# Fitting a nanobody to a Eubacteriales N-acetyltransferase

The site on this N-acetyltransferase is charged and polar, with glutamate, arginine and lysine side chains scattered around exposed backbone. Water already solvates such groups well, so a binder must repay the cost of displacing it through hydrogen bonds, ion pairs or close fit.

Target sequence: MEWNVEENRLYSQEENGELIAEATFERKENGDININHVYVNPKMRGQSLADKTMKAMVDYLREEGCKATATCTYADSWFDKNKELCKDILSKYKEM

Starting nanobody: EVQLVESGGGLVQAGGSLRLSCVASGIISGLLGMAWYRQPPGNERDWVATIQRSGTYYADSVKGRFTVSRDNAKNTLYLQMNSLEPEDTATYYCWDQLNDIWGQGTLVTVSS

In silico complex, binder last:
């Protein structure tokens, strides 16, 4: 599964251009990222695509050297469940 | 294990320049996700600048005056501070956000 990164989104497509999954985000003044939405194509199977999307986001955050917050409900819950594995890229506080 | 050591602080007159260094030892991620913070006397630690793979970010109070750079061969992060003002007086810290490691700080005093 190939992931593409743009200024405000990380996504994967089929060869025909059909969107498989994406995370959208906004960049804060200090360079931290807030994940505001996760999309999975309803024609595709299940929770594994949303999980794969979050894992790709974590890889991107580490490569970029970013901290993250999430206003997206799915992403927020995912970070709570994976807190120990993600503590290097999670912002400790919502402020700043 | 990662250790950070800042240096280059000192006393300088307003309008002057200083270059701070942060030498990193141990395993680090190419000096990405590194930041400079400063703590003015009697105040909280304030964000100054961050370096990421795709760009560098600065607090409004230092934009155009301060520049972050890195030398990966020396594992050193720099903060070039120009046109210094008395309000820039603080202890300056470098931060490795991936490992949550802070240096011990270097004091910068800007006299009027």
């Amino acid at each position: 599964m190939e992931w593409n990164v743009e200024e405000n989104r990380l996504y994967s497509q089929e060869e025909n251009g059909e969107l498989i999954a994406e995370a959208t985000f906004e960049r804060k003044e200090n360079g931290d990222i807030n994940i505001n939405h996760v999309y999975v194509n309803p024609k595709m199977r299940g929770q594994s695509l949303a999980d794969k999307t979050m894992k790709a986001m974590v890889d991107y955050l580490r490569e970029e050297g970013c901290k993250a917050t999430a206003t997206c409900t799915y992403a927020d819950s995912w970070f709570d469940k994976n807190k120990e594995l993600c503590k290097d890229i999670l912002s400790k506080y919502k402020e700043m | 294990e990662v250790q950070l050591v800042e240096s280059g602080g000192g006393l300088v007159q307003a309008g002057g320049s200083l270059r701070l260094s942060c030498v990193a030892s141990g395993i680090i991620s190419g000096l990405l996700g590194m930041a400079w913070y400063r703590q003015p006397p009697g105040n909280e630690r304030d964000w100054v600048a961050t370096i990421q793979r795709s760009g560098t970010y600065y607090a409004d109070s230092v934009k155009g005056r301060f520049t972050v750079s890195r030398d990966n061969a020396k594992n050193t992060l720099y903060l070039q501070m120009n046109s210094l003002e008395p309000e820039d007086t603080a202890t300056y810290y470098c931060w490795d956000q991936l490992n949550d490691i802070w240096g011990q700080g270097t004091l910068v005093t800007v006299s009027s």

All structures and outcomes here are computed, not measured. Numbering is sequential along each chain and follows no antibody scheme.

The site spans target R27 to G31, a helix end at R62 to E64, the following loop G65 to K67, and a loop bearing D88 and K92. Replacements are always in the binder. Each round is compared with the baseline, the best design so far.

## Round 1: L98E

Against the target, L98E is predicted to perform worse than the starting design. L98, in CDR3, only grazes target R62 and D88, and the variant has no reliable pose. Repulsion between glutamate and D88 is a possible cause.

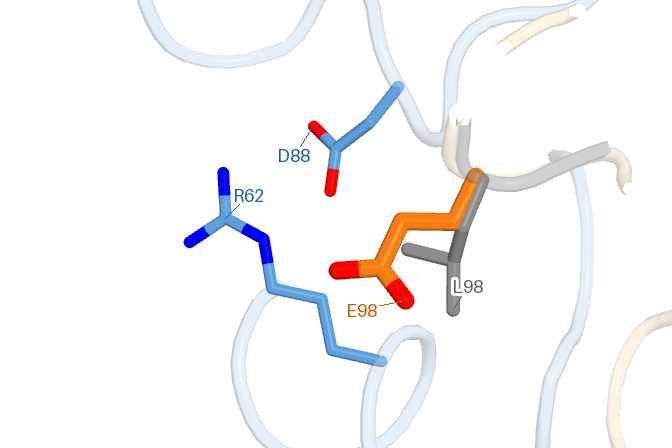
L98E laid onto the earlier pose near target R62 and D88, with the old side chain gray, the new one orange and target residues blue. Here and below, any dashes link polar atoms that lie close in one sampled model; a bond that most other predictions lack is treated as absent in the text.

## Round 2: Q52L/L98R

With Q52L/L98R, predicted affinity rises. In CDR2, Q52 hydrogen-bonds to target R27 and the G31 backbone. Leucine gives up those bonds, keeps the contact with G31, E64 and C66, and adds G65. R98 gains a hydrogen bond to the target's R62 backbone, while binder Q97 stops resting against K67. This round cannot apportion the credit, and both replacements enter the baseline.

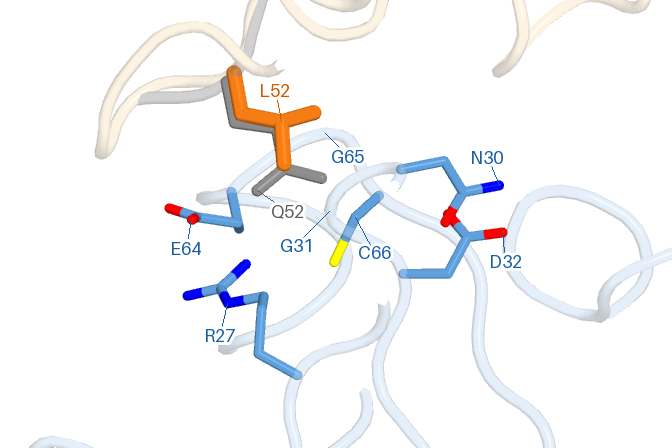
Q52L with target R27, G31, E64, G65 and C66.

## Round 3: Y57T/D100G

The computed annotation for Y57T/D100G is strongly affinity-reducing. Y57, in CDR2, lies against target R27, N30 and G31 and hydrogen-bonds to R27, while D100, in CDR3, forms a salt bridge with K92. Threonine lacks the ring and glycine the charge, so either could explain why the variant finds no dependable pose.

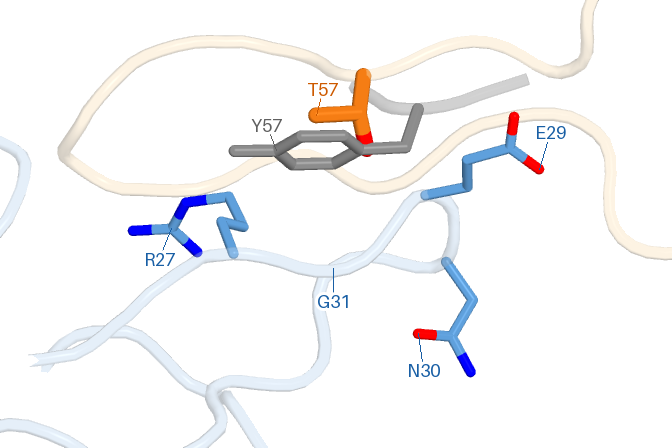
Y57T with target R27, N30 and G31.

## Round 4: S54L/R98H

Introducing S54L/R98H sharply decreases predicted affinity, and the binder's placement becomes uncertain. Leucine cannot make the side-chain hydrogen bond from S54, in CDR2, to target E64. Histidine may be too short to reach the R62 backbone as R98 does. Their effects are not separated.

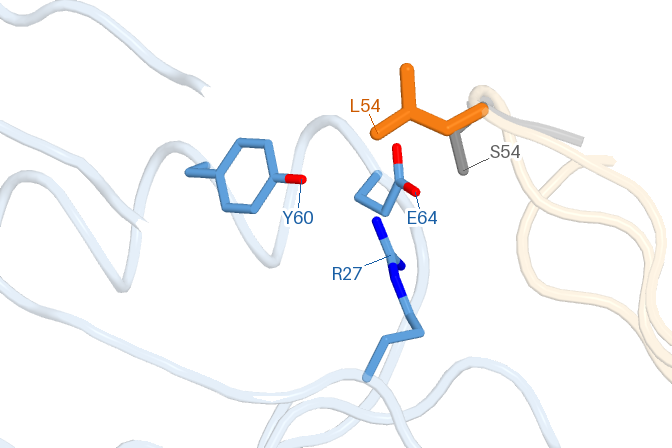
S54L laid onto the earlier pose near target R27, Y60 and E64.

## Round 5: L52Q

L52Q is predicted to perform far worse than the baseline. Restoring glutamine removes the leucine lying across target G31 and E64 to C66, and no convincing pose remains. L98R alone therefore does not reproduce the gain of round 2.

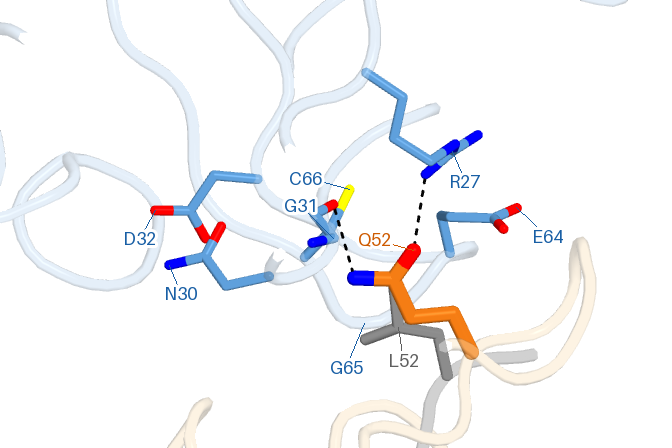
L52Q with target G31, E64, G65 and C66.

## Round 6: L32I

With L32I, modelled affinity rises. L32, in CDR1, has no consistent target contact, and isoleucine merely brushes E63 and E64. So little contact hardly explains the gain, though branching nearer the backbone may help shape the loop. I32 joins the baseline.

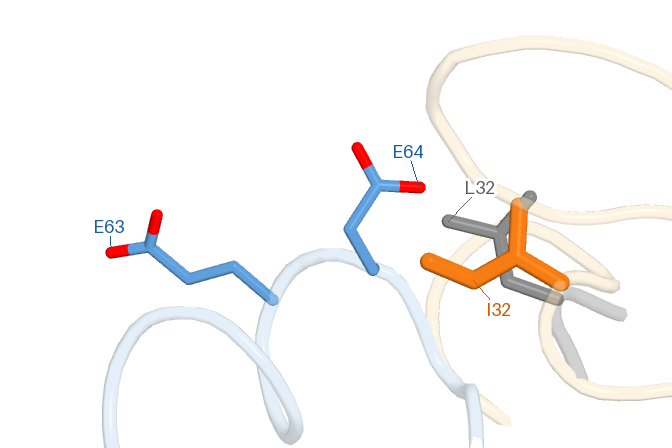
L32I with target E63 and E64.

## Round 7: I32L/L52R

I32L/L52R is annotated as strongly affinity-reducing in the prediction. It undoes the previous gain and puts a long, charged side chain where leucine meets target G31 and E64 to C66. Arginine may fit poorly there, but without a reliable pose its share of the loss is unclear.

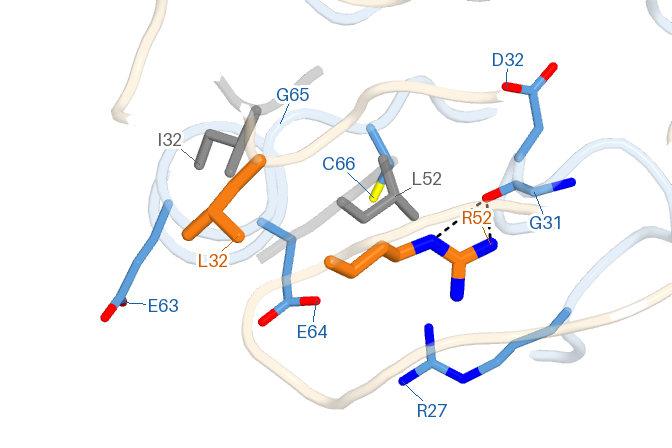
I32L/L52R with target G31, E63, E64, G65 and C66.

## Round 8: Y57F

Introducing Y57F leaves predicted affinity essentially unchanged. Phenylalanine loses the hydrogen bond to target R27 but still covers R27, N30 and G31, suggesting that the ring matters more than the hydroxyl. The baseline keeps Y57.

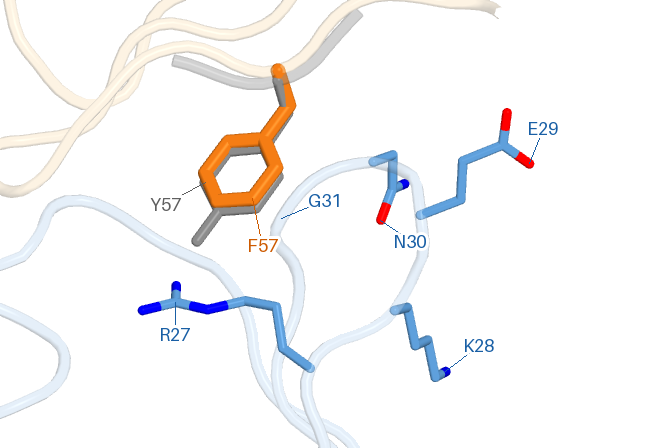
Y57F with target R27, N30 and G31.

## Round 9: G33P

G33P is expected to perform far worse than the baseline. G33, in CDR1, sits at the edge of contact with target G65, and the variant has no settled pose. Proline adds bulk and restricts the backbone, either of which could disrupt this approach.

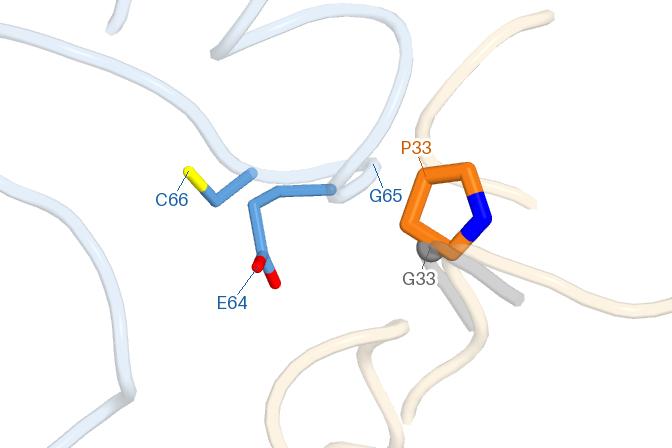
G33P laid onto the earlier pose near target E64, G65 and C66.

## Round 10: G55S

With G55S, computed affinity rises. G55, in CDR2, makes no lasting contact, whereas serine lightly meets target E64. Meanwhile binder L52 loses G31, E64 and G65, retaining C66. These contacts do not account for the improvement, which might instead reflect a less flexible loop. S55 is carried forward.

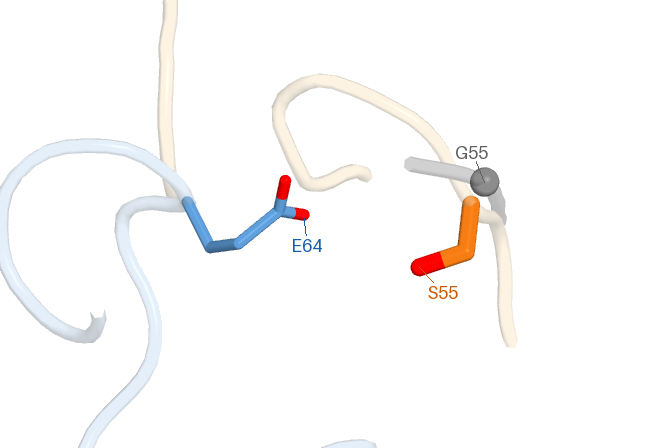
G55S with target E64.

## Round 11: G33R

The predicted annotation for G33R is strongly affinity-reducing. Glycine now skims target E64 and G65. Arginine could in principle pair with E64, yet no credible pose emerges. Together with G33P, this suggests a position that needs glycine's small size or backbone freedom.

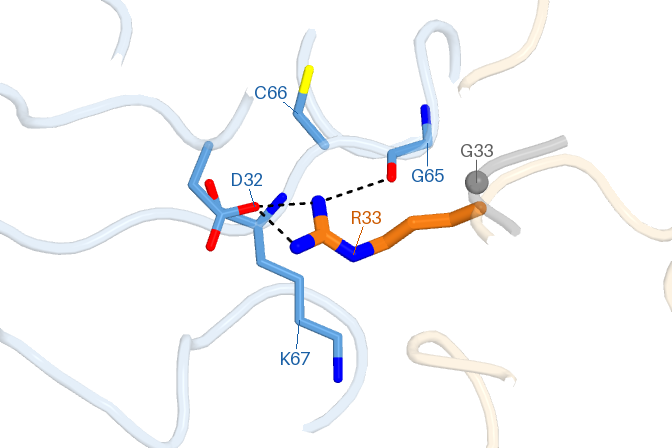
G33R with target D32, G65, C66 and K67.

## Round 12: L52Q

Introducing L52Q into the current baseline decreases predicted affinity. Glutamine keeps the contact with target C66, rests against G31 and recovers its hydrogen bonds to R27 and the G31 backbone. However, binder R53 loses its salt bridge with E64. The regained bonds may not repay the cost of taking an amide out of water.

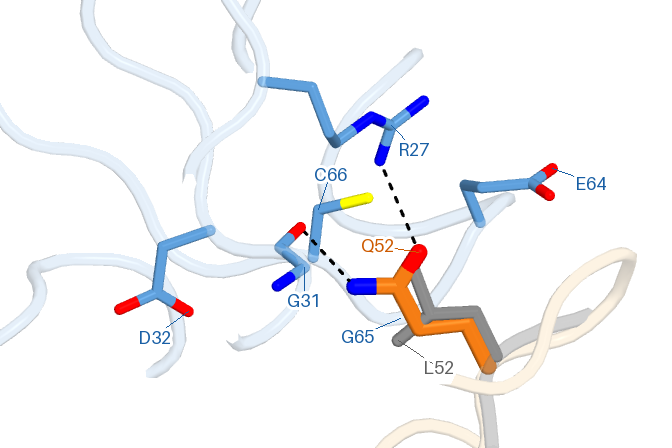
L52Q with target R27, G31 and C66.

## Round 13: Y57F

With S55 now present, Y57F is predicted to perform on par with the baseline. The hydrogen bond to target R27 again disappears while the ring stays against R27, N30 and G31, so the hydroxyl looks dispensable in both backgrounds. Y57 is retained.

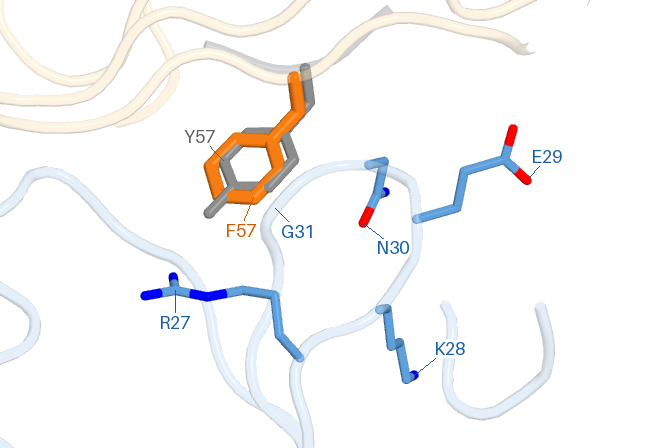
Y57F with target R27, N30 and G31.

## Round 14: I32H/G33L

With I32H/G33L, modelled affinity falls steeply. The original pair lies lightly along target E63 to G65, and the bulkier pair cannot be placed with confidence. The loss fits the other replacements of G33, although histidine may also contribute.

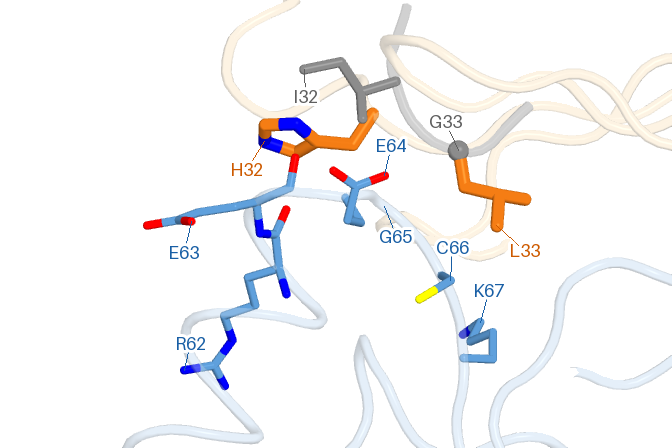
I32H/G33L laid onto the earlier pose near target E63, E64 and G65.

## Round 15: S54H

S54H is annotated as affinity-neutral in the prediction. Histidine preserves serine's hydrogen bond to target E64 and adds a backbone hydrogen bond and close contact with that residue. Binder R53 loses its salt bridge to E64, which may cancel those gains. Position 54 can apparently hold a larger polar side chain, but the baseline keeps serine.

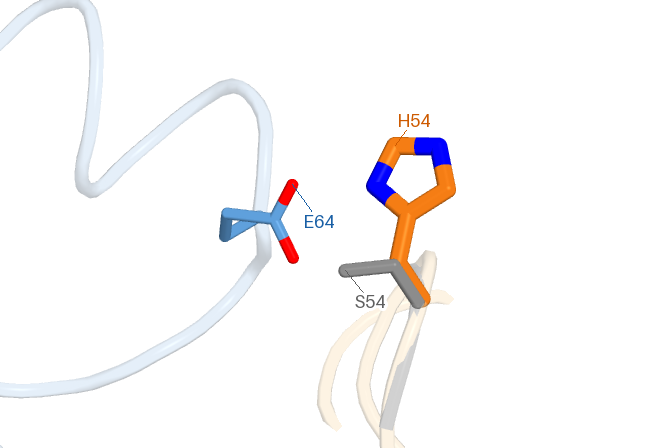
S54H with target E64.

## Round 16: T50I/R98H

Introducing T50I/R98H greatly decreases expected affinity and leaves the pose unresolved. Isoleucine removes the hydroxyl with which T50, in CDR2, can hydrogen-bond to the target's N30 backbone. R98 by now only grazes R62 and D88. R98H appears in both this loss and round 4, but never alone, so its role remains uncertain.

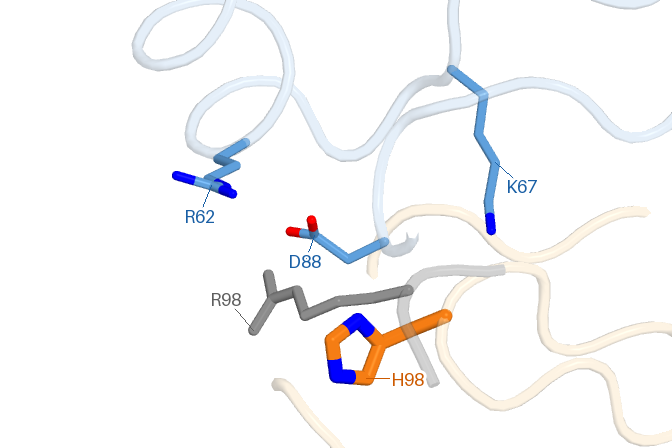
R98H with target R62, K67 and D88.

## Round 17: L52Q/S54N

L52Q/S54N is predicted to perform worse than the baseline. Q52 again bonds to target R27 and the G31 backbone, and binder R53 again loses its salt bridge. N54 gives up serine's hydrogen bond and hardly reaches E64. Since L52Q alone is unfavorable, the cost of asparagine is unknown.

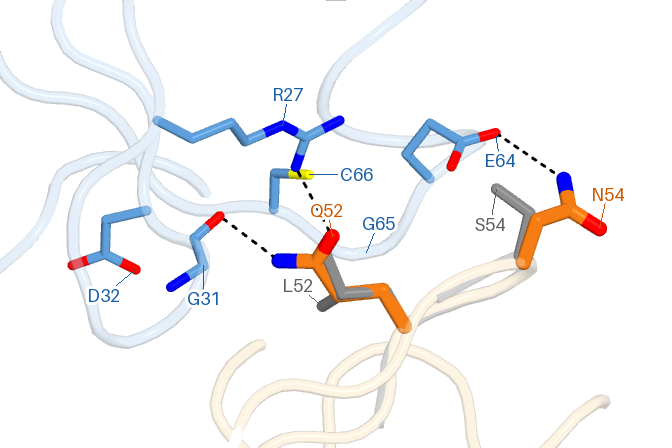
L52Q/S54N with target R27, G31, E64 and C66.

## Round 18: S29K/L52R

With S29K/L52R, predicted affinity falls sharply, and there is no trustworthy pose. S29, in CDR1, has no regular target contact, whereas L52 rests against C66. Arginine at 52 is the likelier cause, echoing round 7, though it is not isolated in either round.

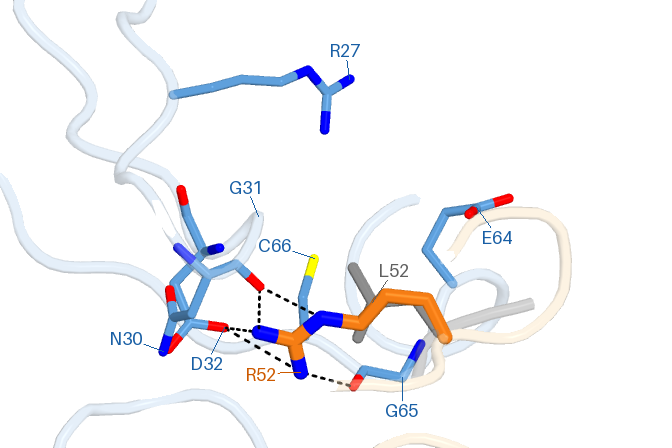
L52R with target R27, G31, E64 and C66.

## The resulting design

The best design is the baseline from round 10, carrying L32I/Q52L/G55S/L98R. It is predicted to be far better than the start, with moderate confidence in its interface.

Final sequence: EVQLVESGGGLVQAGGSLRLSCVASGIISGLIGMAWYRQPPGNERDWVATILRSSTYYADSVKGRFTVSRDNAKNTLYLQMNSLEPEDTATYYCWDQRNDIWGQGTLVTVSS

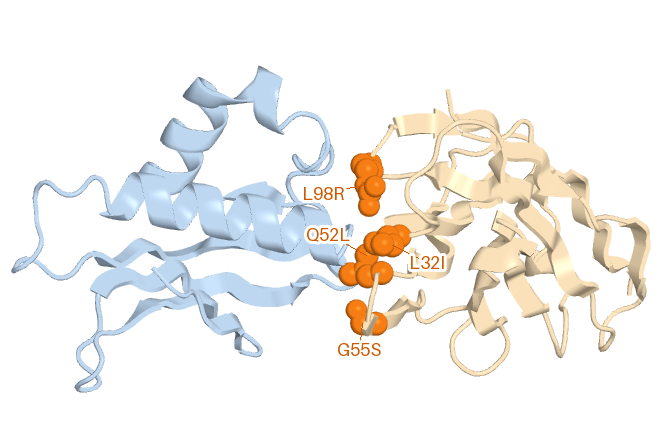
The whole final complex, with the target pale blue, the binder pale orange and side chains that differ from the start as orange spheres.

## What this target wants

The modelled interface rests mainly on CDR2. Binder R53 bonds to the backbone of target E63 and E64 and forms a salt bridge with E64, while T50 bonds to the N30 backbone. Outside CDR2, framework W47 covers target E29 and N30, and Q97 engages G65 and K67. Binder D60 remains close to the like-charged target E29, a possible liability left untested.

The predictions favor nonpolar leucine at binder position 52 against target C66, even though glutamine makes more hydrogen bonds. They accept either tyrosine or phenylalanine at 57, and either serine or histidine at 54 as a hydrogen-bond donor to E64. At the margins they favor I32, S55 and an unchanged G33. R98 is retained, although its own benefit is not isolated.

They disfavor proline or bulky side chains at 33, glutamine at 52 in the improved designs, and glutamate at 98. Arginine at 52 and histidine at 98 also look risky, on the weaker evidence of paired replacements.